Mutating a nanobody against a molybdopterin converting factor

The target is a molybdopterin converting factor from Sphingomonadales, possibly one domain of a larger protein. The nanobody is modelled on a mostly helical patch bordered by loops and strands. All structures and outcomes here are computed predictions, not measurements, and real binding may differ.

Target sequence: MPRRTWHPSEVELNQSLNVELCGKLADSYGGSVTLDISPSGLPVRELFEAVSSAYPLLAPILAGGRIRACVNETIVPDDAIIRQGDTAALFPPVSGG

Starting nanobody: QVQLQESGGGLVQAGGSLRLSCAASGYISSSDDFAWYRQAPGKEREFVAAIGGRDRTVYADSVKGRFTISRDNAKNTVYLQMNSLKPEDTAVYYCAAPVERRGRVSLYWGQGTQVTVSS

Numbering runs sequentially along each chain, without an antibody scheme. At the start, the binder's Asp33, Ala50 and Pro98 surround target Pro56, while its Phe47 and Val58 cover target Pro60. CDR3 extends across target Ser53 and Ala54 to Asp36. Each variant is compared with the parent sequence, meaning the best design so far.

D33W/Y59V scores below the parent sequence. Asp33 in CDR1 hydrogen bonds to target Tyr29 and rests against Pro56, whereas Tyr59 in CDR2 only grazes target Pro60. Tryptophan removes the hydrogen bond acceptor and adds bulk, which is a plausible cause, but the variant cannot be placed reliably on the target and the two effects are not separated.

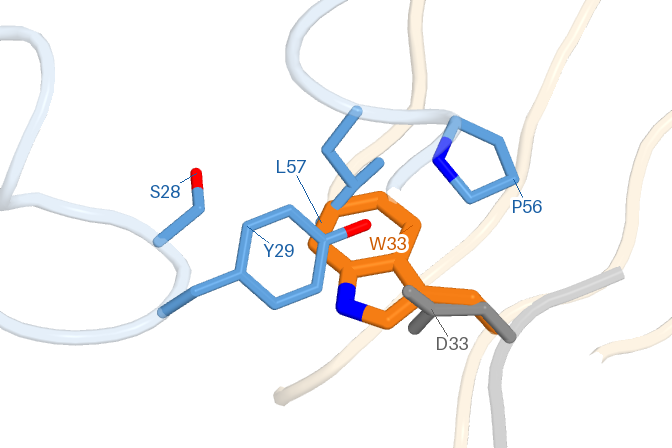
D33W near target Tyr29 and Pro56, with the old side chain in gray, the new one in orange and target residues in blue. Only one of the repeated predictions is pictured each time, with dashes for its possible hydrogen bonds; the discussion ignores those that don't recur across predictions.

I51D/G52P is expected to hurt. Both CDR2 residues lie just within reach of target Leu57, so their slight contacts hardly explain why the docking becomes uncertain. Aspartate may be unwelcome in a nonpolar spot, or proline may forbid a backbone shape that glycine allows.

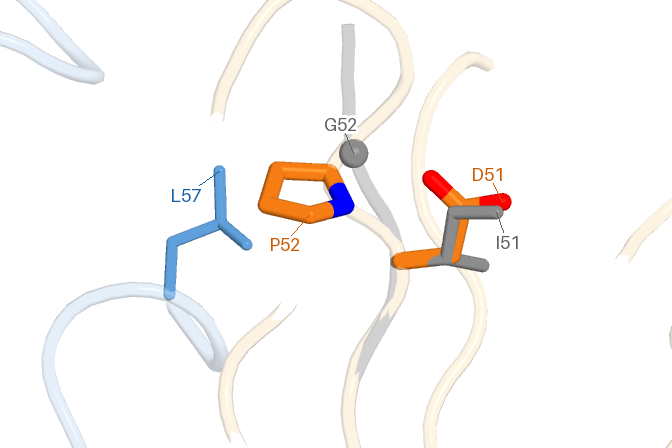
I51D/G52P beside target Leu57.

A50Y/R104V also scores lower, with no dependable binding mode. Ala50 in CDR2 sits directly against target Pro56, where a tyrosine ring may not fit. Arg104 in CDR3 lies against target Asp36, and valine gives up both its reach and its complementary charge. Either mutation could be responsible.

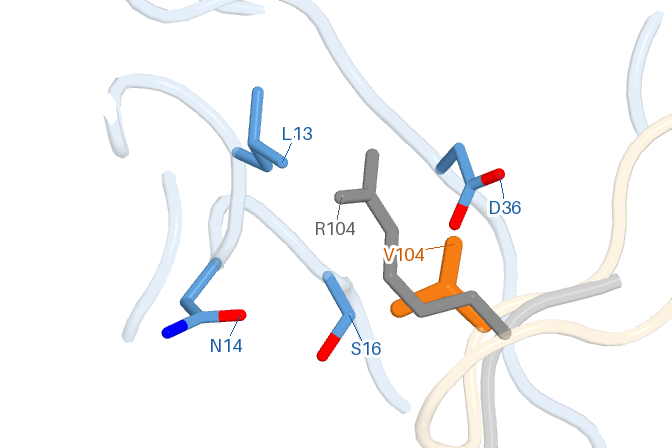
R104V with target Asn14, Ser16 and Asp36.

The CDR3 pair R104M/S106Y is expected to hurt, and its placement is unresolved. Methionine keeps much of arginine's length but offers no positive charge to target Asp36. That suggests the charge matters, although replacing Ser106, which has no consistent target contact, with a large ring could also disturb the loop.

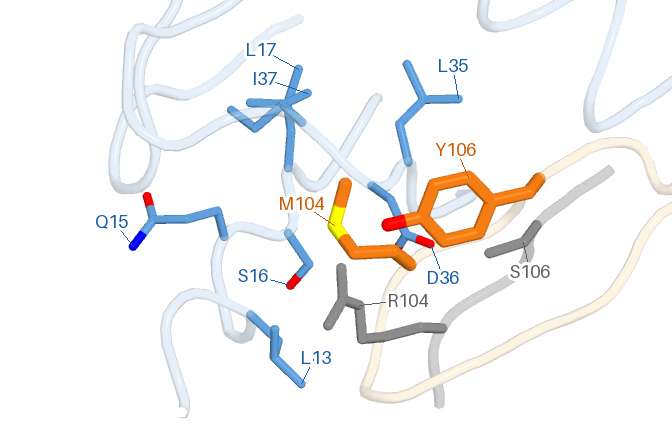
R104M/S106Y near target Gln15, Ser16 and Asp36.

With R56G/V58I, the design scores below the parent sequence. In CDR2, Arg56 hydrogen bonds to the backbone of target Asp27 and leans on Ser28, while Val58 fits against target Leu57 and Pro60. Glycine deletes the first side chain, and isoleucine may overfill the space of the second. The modelled complex is too uncertain to tell which matters.

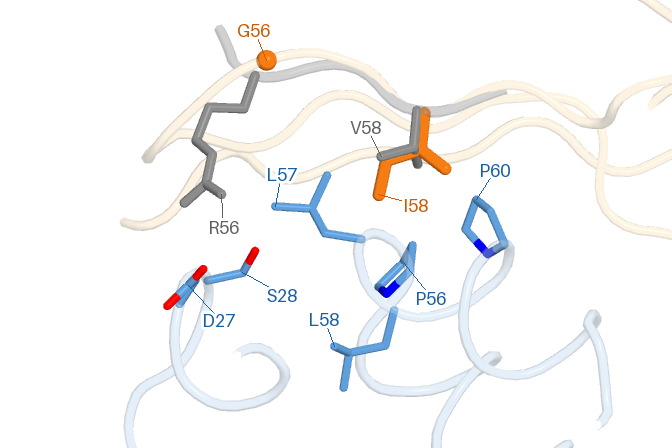
R56G/V58I with target Asp27, Ser28, Leu57 and Pro60.

Y59M/G103K scores above the starting design and becomes the parent sequence. Met59 loses the tyrosine's faint contact with target Pro60, and the binder's Arg56 no longer rests on target Ser28. Lys103 in CDR3 brushes target Asn14 and Asp36, where glycine had no stable contact. Extra positive charge near the aspartate may help, but such light contacts are a thin explanation.

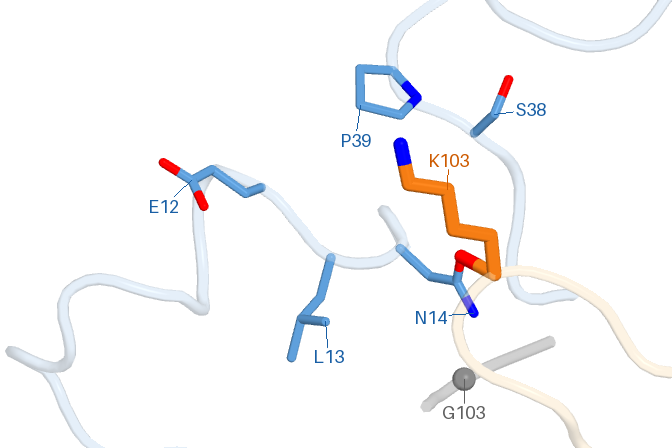
G103K near target Glu12, Leu13 and Asn14.

P98E/L107K is expected to hurt badly, and no trustworthy complex emerges. In the parent sequence, Pro98 lies on target Ala54 and Pro56, and Leu107 on target Ser53. Both CDR3 mutations bring charge to this small, uncharged surface, probably at the cost of shedding water without gaining a partner.

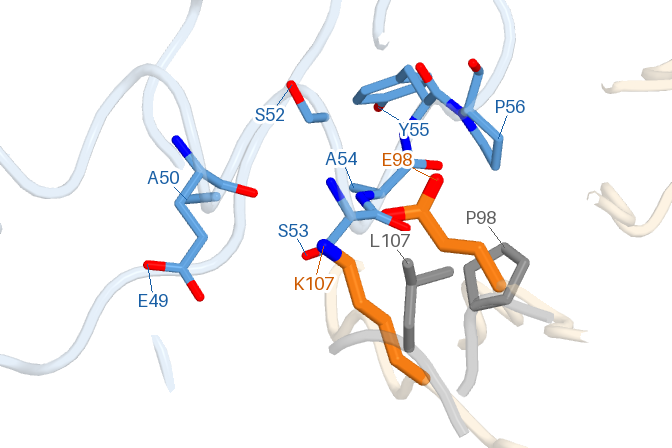
P98E/L107K facing target Ser53, Ala54 and Pro56.

A35L/L107N scores far below the parent sequence. Ala35 in CDR1 sits at the edge of contact with target Pro56, and leucine may be too large there. Asparagine, meanwhile, makes the side chain facing target Ser53 polar. Both readings are tentative because the variant has no well-defined position on the target.

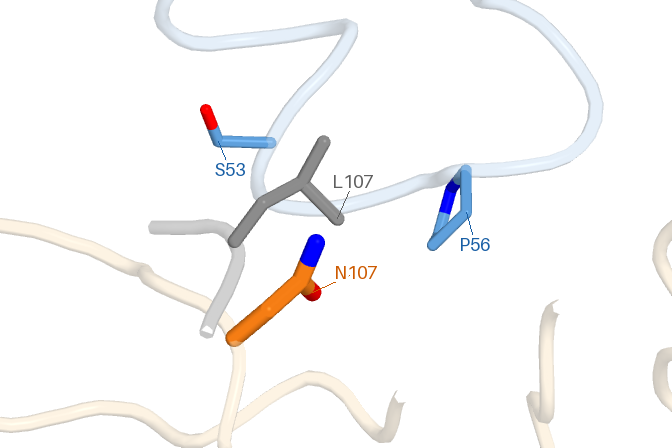
L107N with target Ser53 and Pro56.

D33T/K103G likewise scores far lower and docks ambiguously. Threonine is neutral and branched, and may not reproduce the hydrogen bond from Asp33 to target Tyr29. Restoring Gly103 also removes the lysine's light touch on target Asn14 and Asp36, so the loss cannot be assigned to position 33 alone.

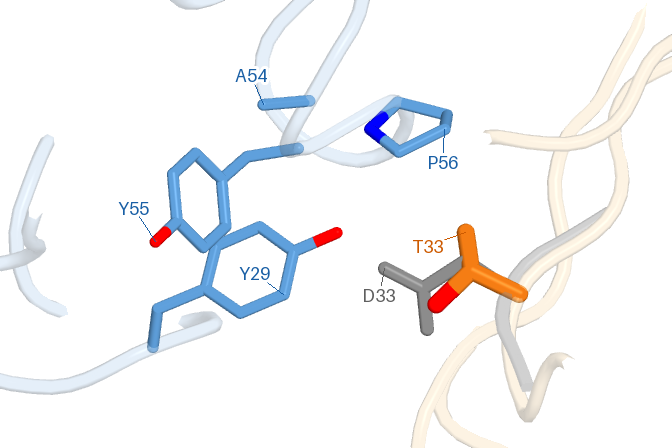
D33T near target Tyr29 and Pro56.

M59Y/K103G/L107F is expected to help greatly and is carried forward. The first two mutations restore the starting residues, with Tyr59 skimming target Pro60 and Gly103 skimming target Asp36. The variant therefore differs from the start only by L107F, which accounts for its advantage over that design. Where leucine met only target Ser53, phenylalanine covers Ala54 too. The nanobody also shifts, settling Ala35 onto target Pro56 and returning Arg56 to target Ser28, so the benefit probably combines wider nonpolar coverage with better seating.

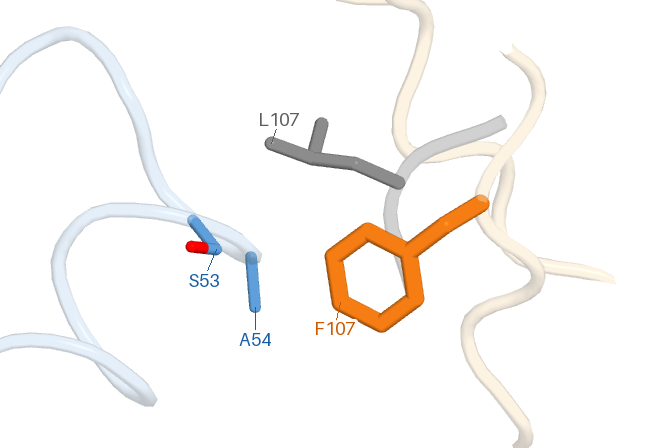
L107F against target Ser53 and Ala54.

P98S/F107V scores higher and becomes the new parent sequence. Ser98 gives up proline's contact with target Pro56 but stays against Ala54 and hydrogen bonds to the backbone of Ser53 and Ala54. A small hydroxyl seems well suited to these exposed peptide groups. Val107 still covers both residues, so an aromatic ring is not required. Elsewhere in CDR3, the Gly103 backbone gains a hydrogen bond to target Thr34, and Val105 reaches target Tyr55. The two mutations share the credit.

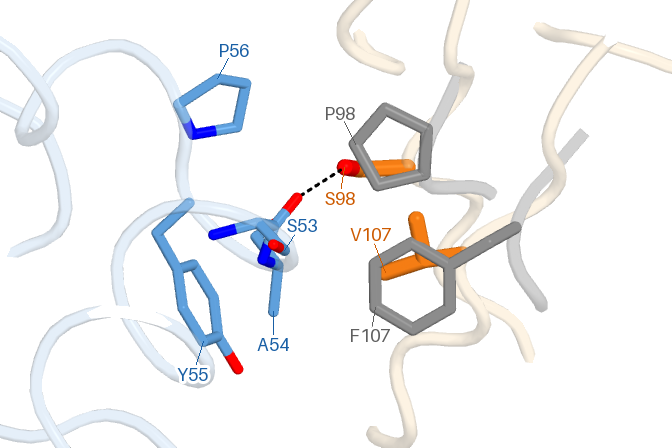
P98S/F107V along target Ser53, Ala54, Tyr55 and Pro56.

A50L/Y59I scores far below this parent sequence, leaving the binding mode unclear. Ala50 already meets target Pro56 with just a methyl group, so leucine may crowd it, as tyrosine may have done. Tyr59 has only a marginal contact with target Pro60, but its replacement could contribute.

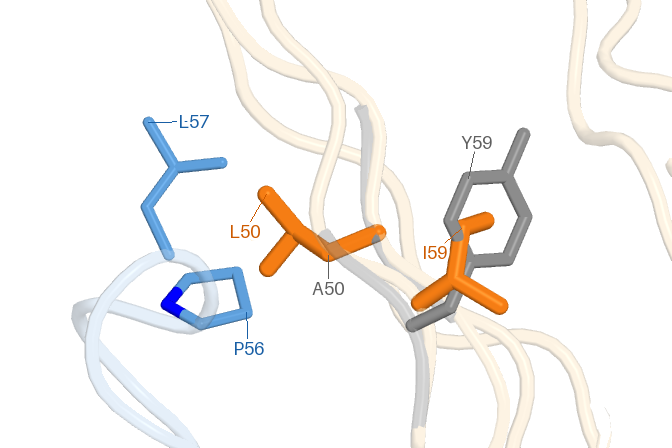
A50L/Y59I with target Pro56 and Leu57.

V58Y/S98M is expected to hurt severely. Methionine cannot keep the hydroxyl bonds from Ser98 to the target backbone, and tyrosine needs much more room than Val58 occupies against target Leu57 and Pro60. Lost bonds and crowding are both plausible, though there is no reliable structure of the complex to confirm either.

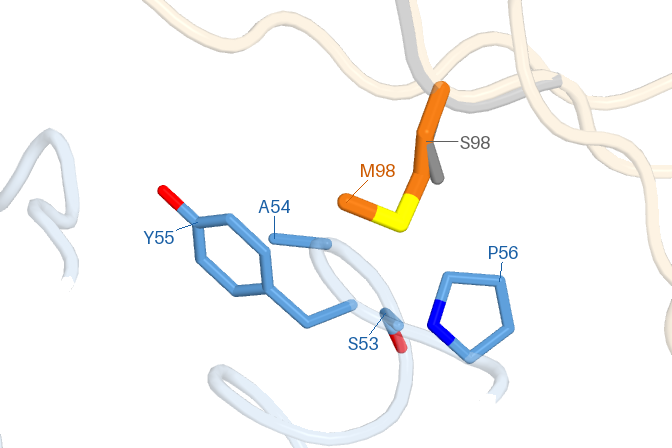
S98M beside target Ser53, Ala54 and Pro56.

I51W/R56K/R104K scores about level with the parent sequence, which is retained. Trp51 loses the isoleucine's slight contact with target Leu57. Arg56, which now hydrogen bonds to target Ser28, gives way to a lysine lying against Leu57. Lys104 lacks the arginine's hydrogen bond to the backbone of target Asn14 but preserves its salt bridge with Asp36. A long, positive side chain may thus matter more at these two positions than arginine's particular bonds.

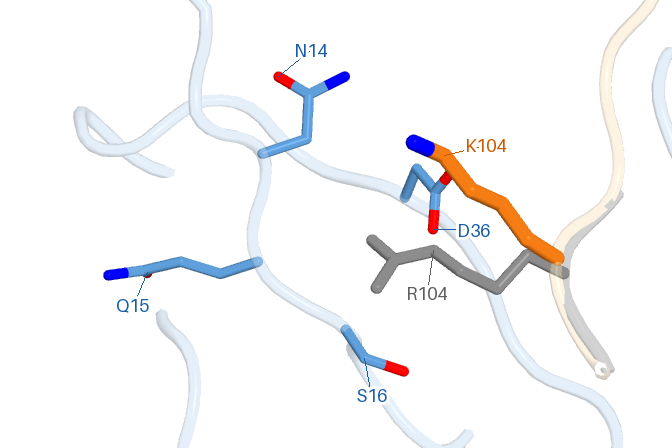
R104K with target Asn14 and Asp36.

G52Y/R56N scores far lower, and the nanobody finds no convincing placement. Tyrosine adds a ring where Gly52 lies close to target Leu57, while asparagine shortens and neutralizes the side chain that reached target Ser28. Crowding in CDR2, loss of reach or both could explain the drop.

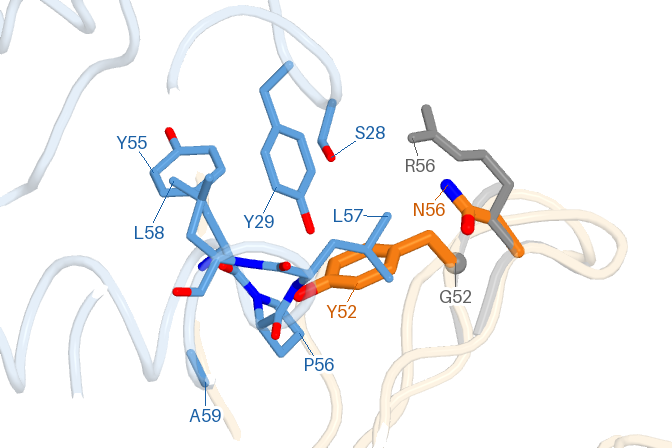
G52Y/R56N near target Ser28, Tyr29 and Leu57.

A50P/G52F is expected to hurt greatly. Proline removes a backbone hydrogen bond donor and may distort the strand that presents Ala50 to target Pro56. Phenylalanine again replaces the glycine near target Leu57 with something bulky. With the docking in doubt, these remain inferences.

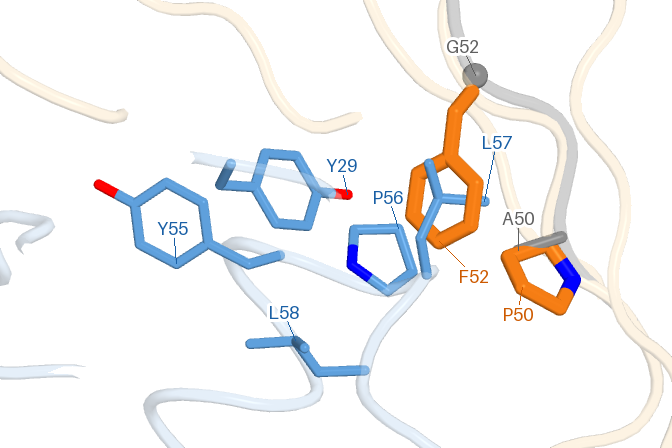
A50P/G52F near target Tyr29, Pro56 and Leu57.

The best design overall is the one produced by P98S/F107V. It differs from the start by just P98S/L107V, scores far above it and has a confidently predicted interface.

Final nanobody: QVQLQESGGGLVQAGGSLRLSCAASGYISSSDDFAWYRQAPGKEREFVAAIGGRDRTVYADSVKGRFTISRDNAKNTVYLQMNSLKPEDTAVYYCAASVERRGRVSVYWGQGTQVTVSS

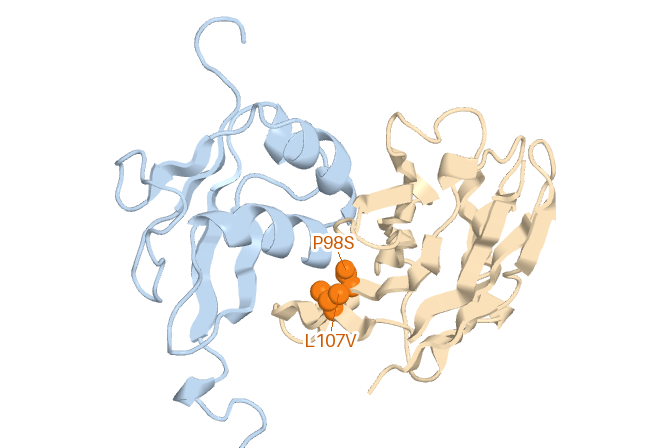
The final complex, with the target in pale blue, the binder in pale orange and the side chains changed by P98S/L107V as orange spheres.

The predictions favor a binder that fits closely around the target stretch from Ser53 to Pro60. Small binder residues, Ala35 and Ala50, sit against target Pro56, while Phe47 and Val58 give nonpolar cover to target Leu57, Ala59 and Pro60. In CDR3, the preferred arrangement is a small hydrogen bonding residue at 98, valine at 105, and a nonpolar residue at 107, valine or phenylalanine, that spans target Ser53 and Ala54.

Polar contacts ring this center. The binder's Asp33 bonds to target Tyr29, and its framework residues Tyr37 and Arg45 engage the backbone of target Ser52 and the charge of Glu49, respectively. Binder positions 56 and 104 appear to suit arginine or lysine, with 104 pairing with target Asp36. The predictions argue against bulk or proline at 50 and 52, larger residues at 35 and 58, long side chains at 98, polar ones at 107, and replacing Asp33, although each of these warnings comes from variants with more than one mutation.